User: The target is an HPt domain-containing protein from Kiritimatiellales.

Target sequence: MSDGGNPREWIAEYIPDLEQRMNAFAVEAMEMDEELKEAFCSELALQSGELEAGLRDNDHERIRRAAHSIKGMGGTIGLPEISVLAEEIGSCVKEGREERCAELARAFIQWSRNYTGQGS

Starting nanobody, numbered sequentially: DVQLVESGGGVVQPGGSLRLSCVASGYTFDFTLLGWYRQAPGKEREKVAHILPNGSLSYADSAKGRFTISRDESKNTVYLQMNSLRPEDTAAYYCRAFNLLSGADYWGQGTLVTVSS

A model of the two together, with the target as the first chain:
């Protein structure tokens, strides 16, 4: 469960049907100029902070909004597995599955620190 | 259907000022990278300034201290205030809006800025 590994590999350990669910977010590869890379890294870091604060404050709406934004960005940056992870976080908070929500959100937060730190 | 329309270009003397505007229709600037780019004759298009979705501003080295990017959400408009203009600022200036959630990438048609005596 390495935070520095391929996100598909560790996300599959949490979400066994990951490969099937990724089809909803698969998009053709996009060429990313430096401005777009900066924007995505900045926004992912911001939303990771929103997710962390939502967990800390038990703020379900804050978690839901962050998950929605992350879901939109995952496929756009060529990581549909991140969109699946975010979709599951959103479902867990809506369904009151608080332990699973926190588990998935913390895993995302840990991954995003390496991803945005390497991209910025 | 989304449109970005730039205005405010023109001919000014060195040391002068111009304010460019870019008005969006059919689009709201949520989760959007907003930017100004320019392309001088015979050169590649280059970044001038950005507003990131979180409100953070970024400027090319050539623009720092002279140009200011800003936005007015109530008018769905992004601005570029250009002061202390130099002949090397002569270019076509383009507005860009990129939606981070959908990947939609919109560009205006451009407005020409000429800095010459």
């Amino acid at each position: 469960m390495s935070d520095g590994g391929n996100p598909r590999e560790w996300i599959a350990e949490y979400i066994p049907d990951l490969e099937q669910r990724m089809n909803a977010f698969a998009v053709e590869a996009m060429e990313m100029d430096e401005e777009l890379k900066e924007a995505f890294c900045s926004e992912l870091a911001l939303q990771s902070g929103e997710l962390e604060a939502g967990l800390r404050d038990n703020d379900h709406e804050r978690i839901r909004r962050a998950a929605h934004s992350i879901k939109g960005m995952g496929g756009t940056i060529g990581l549909p597995e991140i969109s699946v992870l975010a979709e599951e976080i959103g479902s867990c908070v809506k369904e009151g599955r608080e332990e699973r929500c926190a588990e998935l959100a913390r895993a995302f937060i840990q991954w995003s620190r390496n991803y945005t730190g390497q991209g910025s | 259907d989304v449109q970005l329309v730039e205005s405010g270009g023109g001919v000014v003397q060195p040391g002068g000022s111009l304010r460019l505007s870019c008005v969006a229709s059919g689009y709201t600037f949520d989760f959007t990278l907003l930017g100004w780019y320019r392309q001088a004759p015979g050169k590649e298009r280059e970044k001038v300034a950005h507003i990131l979705p979180n409100g953070s501003l970024s400027y090319a080295d050539s623009a720092k201290g002279r140009f200011t990017i800003s936005r007015d959400e109530s008018k769905n408009t992004v601005y570029l205030q250009m002061n202390s203009l130099r002949p090397e600022d002569t270019a076509a200036y383009y507005c860009r809006a990129f939606n981070l959630l959908s990947g939609a990438d919109y560009w205006g048609q451009g407005t020409l800025v000429t800095v010459s005596s």

Model: All structures and changes in binding here are computed by a model that assesses predicted interfaces, not measured.

User: What does F31R do in the nanobody's CDR1?

Model: It makes the nanobody far less likely to bind, by the model. Phe31 rests against the target's Glu43 and Ser69, whereas the mutant cannot be placed reliably. Arginine could in principle pair with Glu43, but the flat ring apparently suits this spot better.

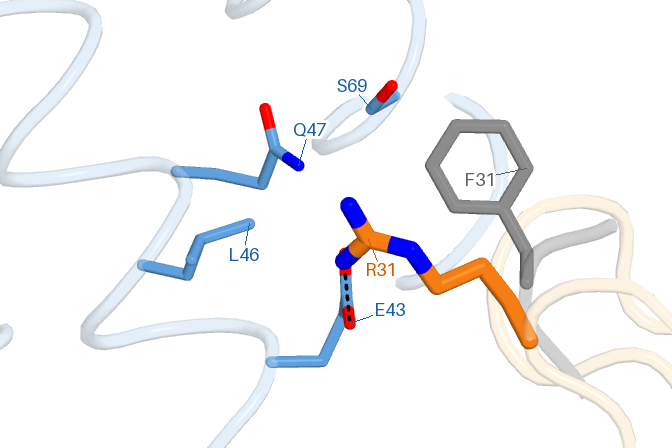
F31R near the target's Glu43 and Ser69, with the old side chain gray, the new one orange and target residues blue. These views use one predicted model apiece and draw its polar contacts as dashes; some don't hold up in repeat predictions, and the text doesn't count them.

User: And R96Q with L100F, both in CDR3?

Model: Predicted binding becomes far less likely. Arg96 forms a salt bridge with the target's Asp33, and Leu100 nestles among its Ala39, Phe40, Glu43 and Met73. The mutant has no dependable placement, perhaps because of the lost charge, the added bulk, or both.

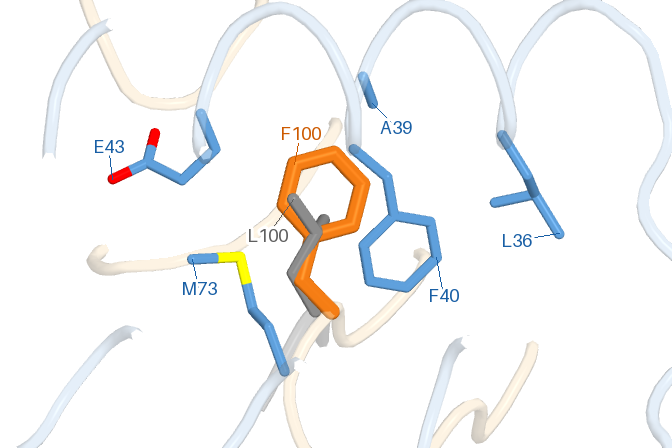
L100F overlaid on the earlier design's pose, near the target's Ala39, Phe40 and Met73.

User: What about L100P alone?

Model: This mutant is also far less likely to bind, by the model, and its position on the target is uncertain. Proline shortens the side chain facing the target's Phe40 and Met73 and constrains the backbone, which this version of CDR3 may not accommodate.

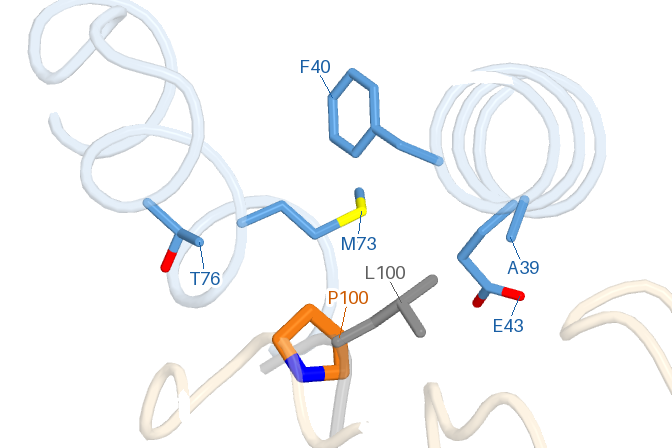
L100P beside the target's Phe40, Glu43 and Met73.

User: How does P53R in CDR2 fare?

Model: The model finds it more likely to bind, and it becomes the current lead. Pro53 only grazes the target's Glu43, while the long, positive arginine forms a salt bridge with it, plausibly explaining the gain. Other contacts shift too: framework Tyr37 gains a hydrogen bond to the target's Glu35, and Leu100 a backbone one to its Thr76, while Phe31 leaves its Ser69.

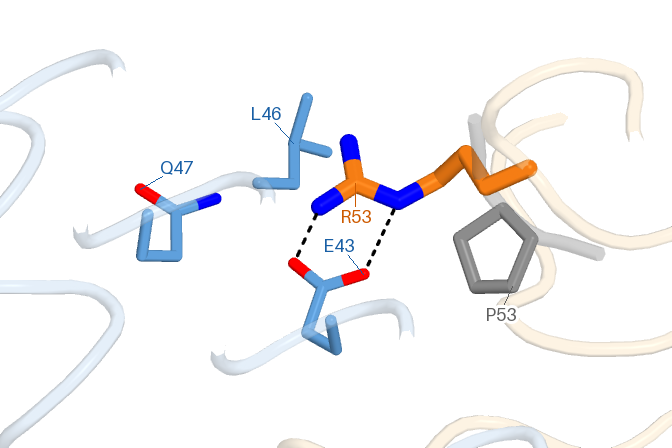
P53R with the target's Glu43, Leu46 and Gln47.

User: What if that lead takes H50S, also in CDR2?

Model: Binding is less likely, by the model, so His50 stays. The histidine leans against the target's Glu35, whereas serine makes no lasting contact, probably being too short. The hydrogen bond from the nanobody's Tyr37 to Glu35 also disappears.

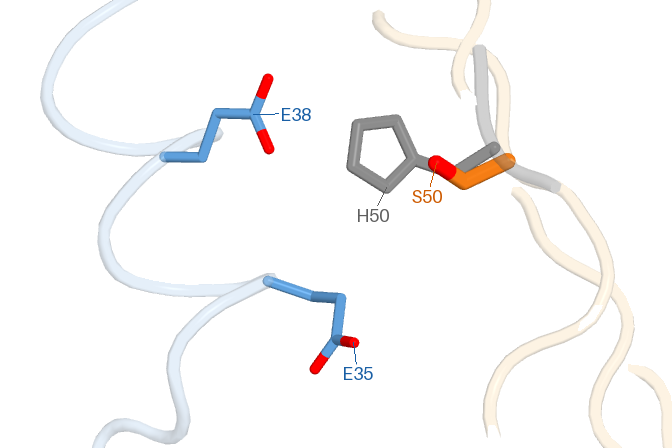
H50S near the target's Glu35 and Glu38.

User: And two tyrosines in CDR2, L52Y and R53Y?

Model: The predicted chance of binding falls sharply. In the current lead, Leu52 covers the target's Ala39 and Arg53 pairs with its Glu43. The model cannot settle on a complex for the mutant; neutral tyrosine cannot replace the salt bridge, and two rings may crowd the helix.

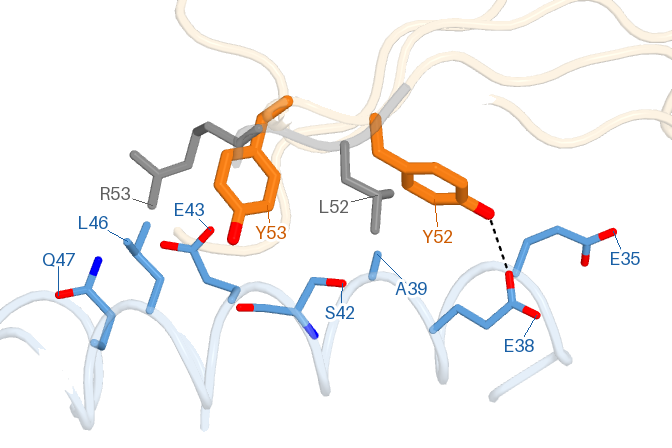
L52Y and R53Y along the target's Ala39, Ser42 and Glu43.

User: What comes of H50Y, L52R and R96Y together?

Model: They leave the nanobody far less likely to bind, by the model, with no trustworthy placement. His50 and Leu52 normally touch the target's Glu35 and Ala39, and Arg96 bridges to its Asp33 and Glu35. Removing that charge could be costly, but the three effects cannot be separated.

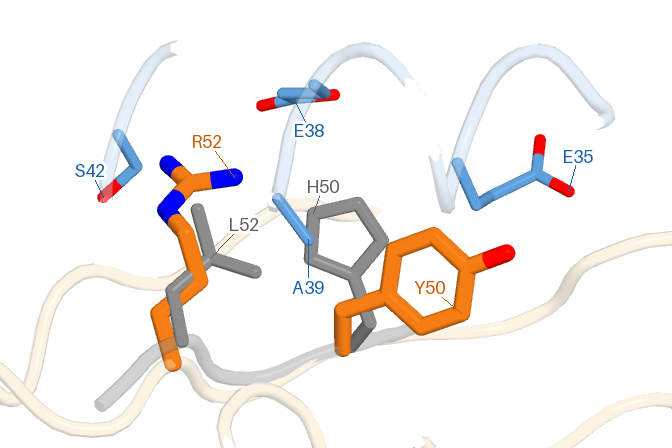
L52R and H50Y overlaid on the earlier design's pose, near the target's Glu35 and Ala39.

User: How about T32L, R53L and F98L, one in each CDR?

Model: The model rates this mutant far less likely to bind and cannot dock it convincingly. The leucines add bulk where Thr32 meets the target's Ala39, remove the charge facing its Glu43, and replace the ring against its Met30 and Leu36. Any of these could contribute.

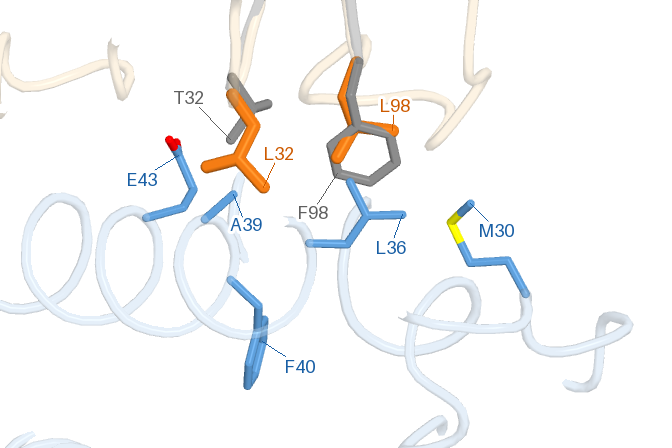
F98L and T32L overlaid on the earlier design's pose, near the target's Met30, Leu36 and Ala39.

User: What happens with T32S in CDR1 and S102N in CDR3?

Model: It is about as likely to bind, by the model, so the current lead stands. Serine loosens Thr32's contact with the target's Ala39, and Asn102, like Ser102, only brushes its Thr76. Gains and losses elsewhere seem to balance out.

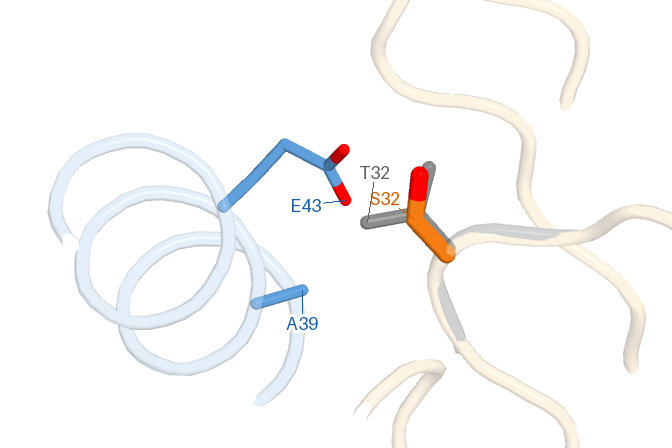
T32S beside the target's Ala39 and Glu43.

User: And L33I in CDR1, with R53L and F98I?

Model: Binding becomes far less likely in the prediction, and no clear arrangement emerges. Leu33 lies against the target's Glu35 and Ala39, and Phe98 against its Met30 and Leu36. Isoleucine keeps both positions hydrophobic but changes their shape, while the Arg53 salt bridge is removed again, so the cause is ambiguous.

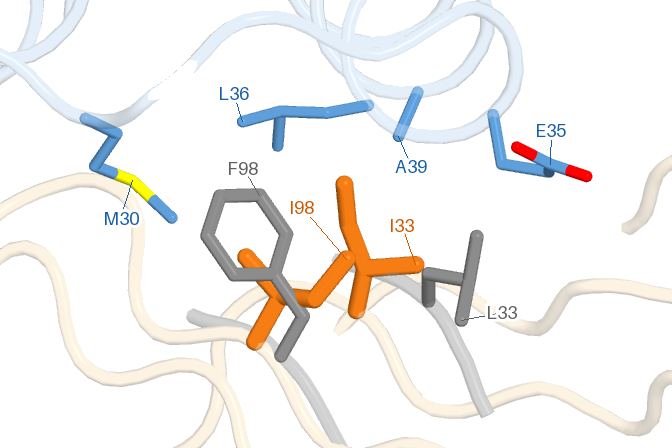
F98I and L33I near the target's Met30, Glu35, Leu36 and Ala39.

User: What do L52T and S58A do around CDR2?

Model: This mutant is less likely to bind, by the model. Thr52 trades leucine's contact with the target's Ala39 for a hydrogen bond to its Ser42, while position 58 still just skims its Glu38. The nanobody's Lys47 and His50 gain polar bonds to the target's Glu35, but Arg96 leaves its Leu36. Lost hydrophobic contact may outweigh the new bonds.

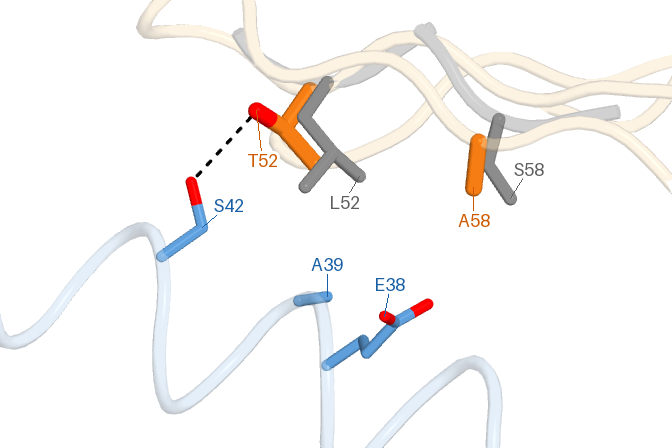
L52T and S58A by the target's Glu38, Ala39 and Ser42.

User: What about T32A, N54T and L101N?

Model: Together they make binding more likely, by the model, and this mutant becomes the current lead. In CDR1, Ala32 touches the target's Ala39 more lightly than threonine. In CDR2, Thr54 exchanges a hydrogen bond to the target's Ser42 for contact with its Leu46. In CDR3, Asn101 gives up the target's Ser69 and Met73, keeps its Gly72 and makes a backbone hydrogen bond to its Thr76. This mutant alone cannot show which mutation helps.

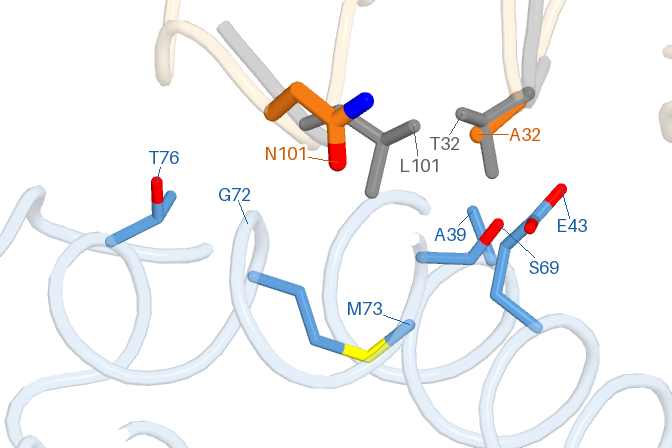
L101N and T32A with the target's Ala39, Gly72, Met73 and Thr76.

User: From there, what do R96S and N101G do?

Model: The mutant is predicted to be far less likely to bind, and its placement is unreliable. Serine cannot reproduce Arg96's salt bridges to the target's Asp33 and Glu35, while glycine removes the side chain beside its Gly72 and may loosen CDR3.

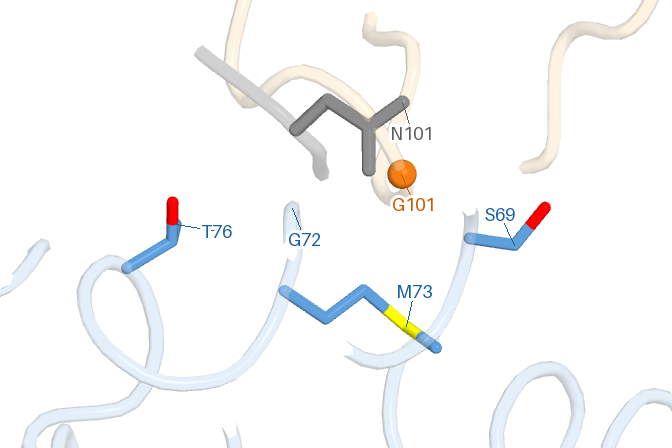
N101G near the target's Ser69, Gly72 and Thr76.

User: And L100P with S102A?

Model: By the model, this one is more likely to bind, and it takes over as the current lead. Pro100 preserves leucine's contacts with the target's Phe40, Glu43 and Met73 and the backbone bond to its Thr76, which Ala102 still only grazes. Phe98 gains the target's Ala39 and Phe40, and Arg53 takes over its Leu46 from Thr54. Since L100P is so unfavorable in the starting design, its effect evidently depends on the other mutations; here it may steady a loop that already fits.

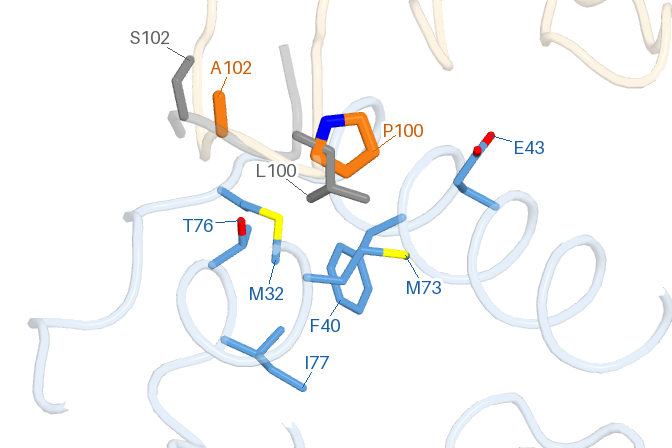
L100P and S102A beside the target's Phe40, Met73 and Thr76.

User: What if A32T restores the original threonine?

Model: The nanobody is then less likely to bind, by the model, so Ala32 stays. Alanine now touches the target's Glu43; threonine keeps that contact and adds a hydrogen bond to it, plus contact with the target's Ala39. These extra contacts do not explain the decline.

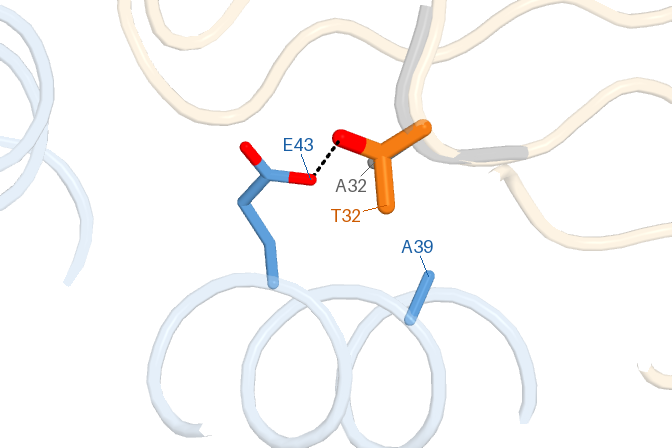
A32T next to the target's Ala39 and Glu43.

User: How do L33M, F98M and G103N fare?

Model: The model makes binding far less likely. Met33 keeps leucine's contacts, but Met98 loses the target's Met30, Ala39 and Phe40, touching just its Glu35 and Leu36. Asn103 meets the target's Met30 but lacks glycine's backbone bond to its Thr76, and Pro100 slips off its Met73. Poorer coverage of this hydrophobic patch is a plausible cause.

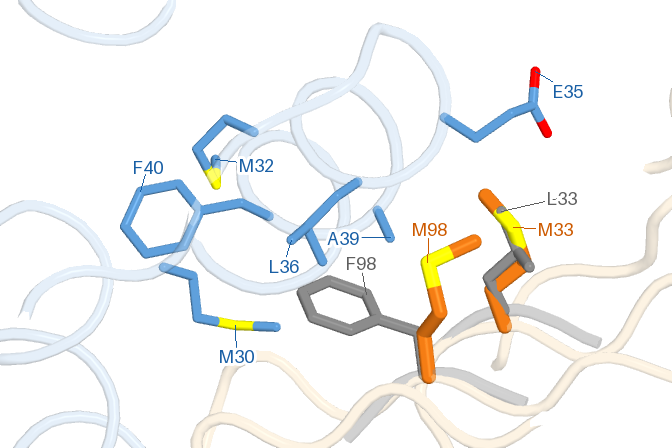
F98M and L33M near the target's Met30, Glu35, Leu36 and Phe40.

User: Which design is best overall, and what does this target want?

Model: The best carries T32A, P53R, N54T, L100P, L101N and S102A. It is far more likely to bind than the start, by the model, with a confidently predicted interface.

Final sequence: DVQLVESGGGVVQPGGSLRLSCVASGYTFDFALLGWYRQAPGKEREKVAHILRTGSLSYADSAKGRFTISRDESKNTVYLQMNSLRPEDTAAYYCRAFNPNAGADYWGQGTLVTVSS

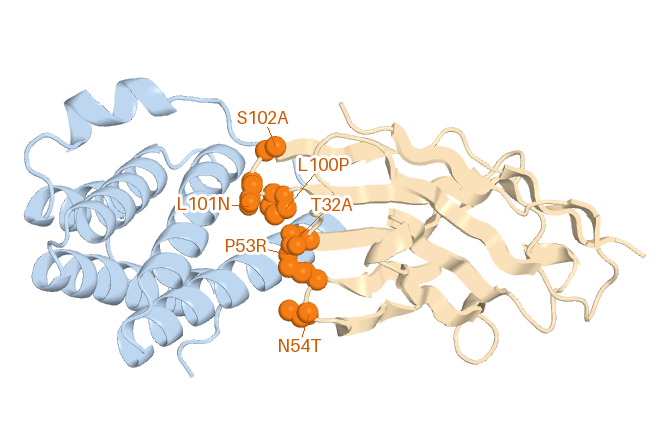
The final complex, with the target pale blue, the nanobody pale orange and side chains that differ from the start as orange spheres.

The predictions favor positive charges facing the target's acidic residues: Arg53 for Glu43 and Arg96 for Asp33. They also favor close hydrophobic cover, with Phe98 over the target's Met30, Leu36, Ala39 and Phe40, Pro100 against its Phe40 and Met73, and Leu33 and Leu52 at its Ala39. The backbone at Pro100 and Gly103 bonds to the target's Thr76, and polar Asn101 bonds to its Ser69. Alanine is preferred to threonine at 32, histidine to serine at 50, and, in the starting design, phenylalanine to arginine at 31.

They argue against replacing Arg53, Arg96, Phe98 or Leu52, although those replacements all come with other mutations. Proline at 100 is favored only alongside the other changes, and extra hydrogen bonds alone do not guarantee a better prediction.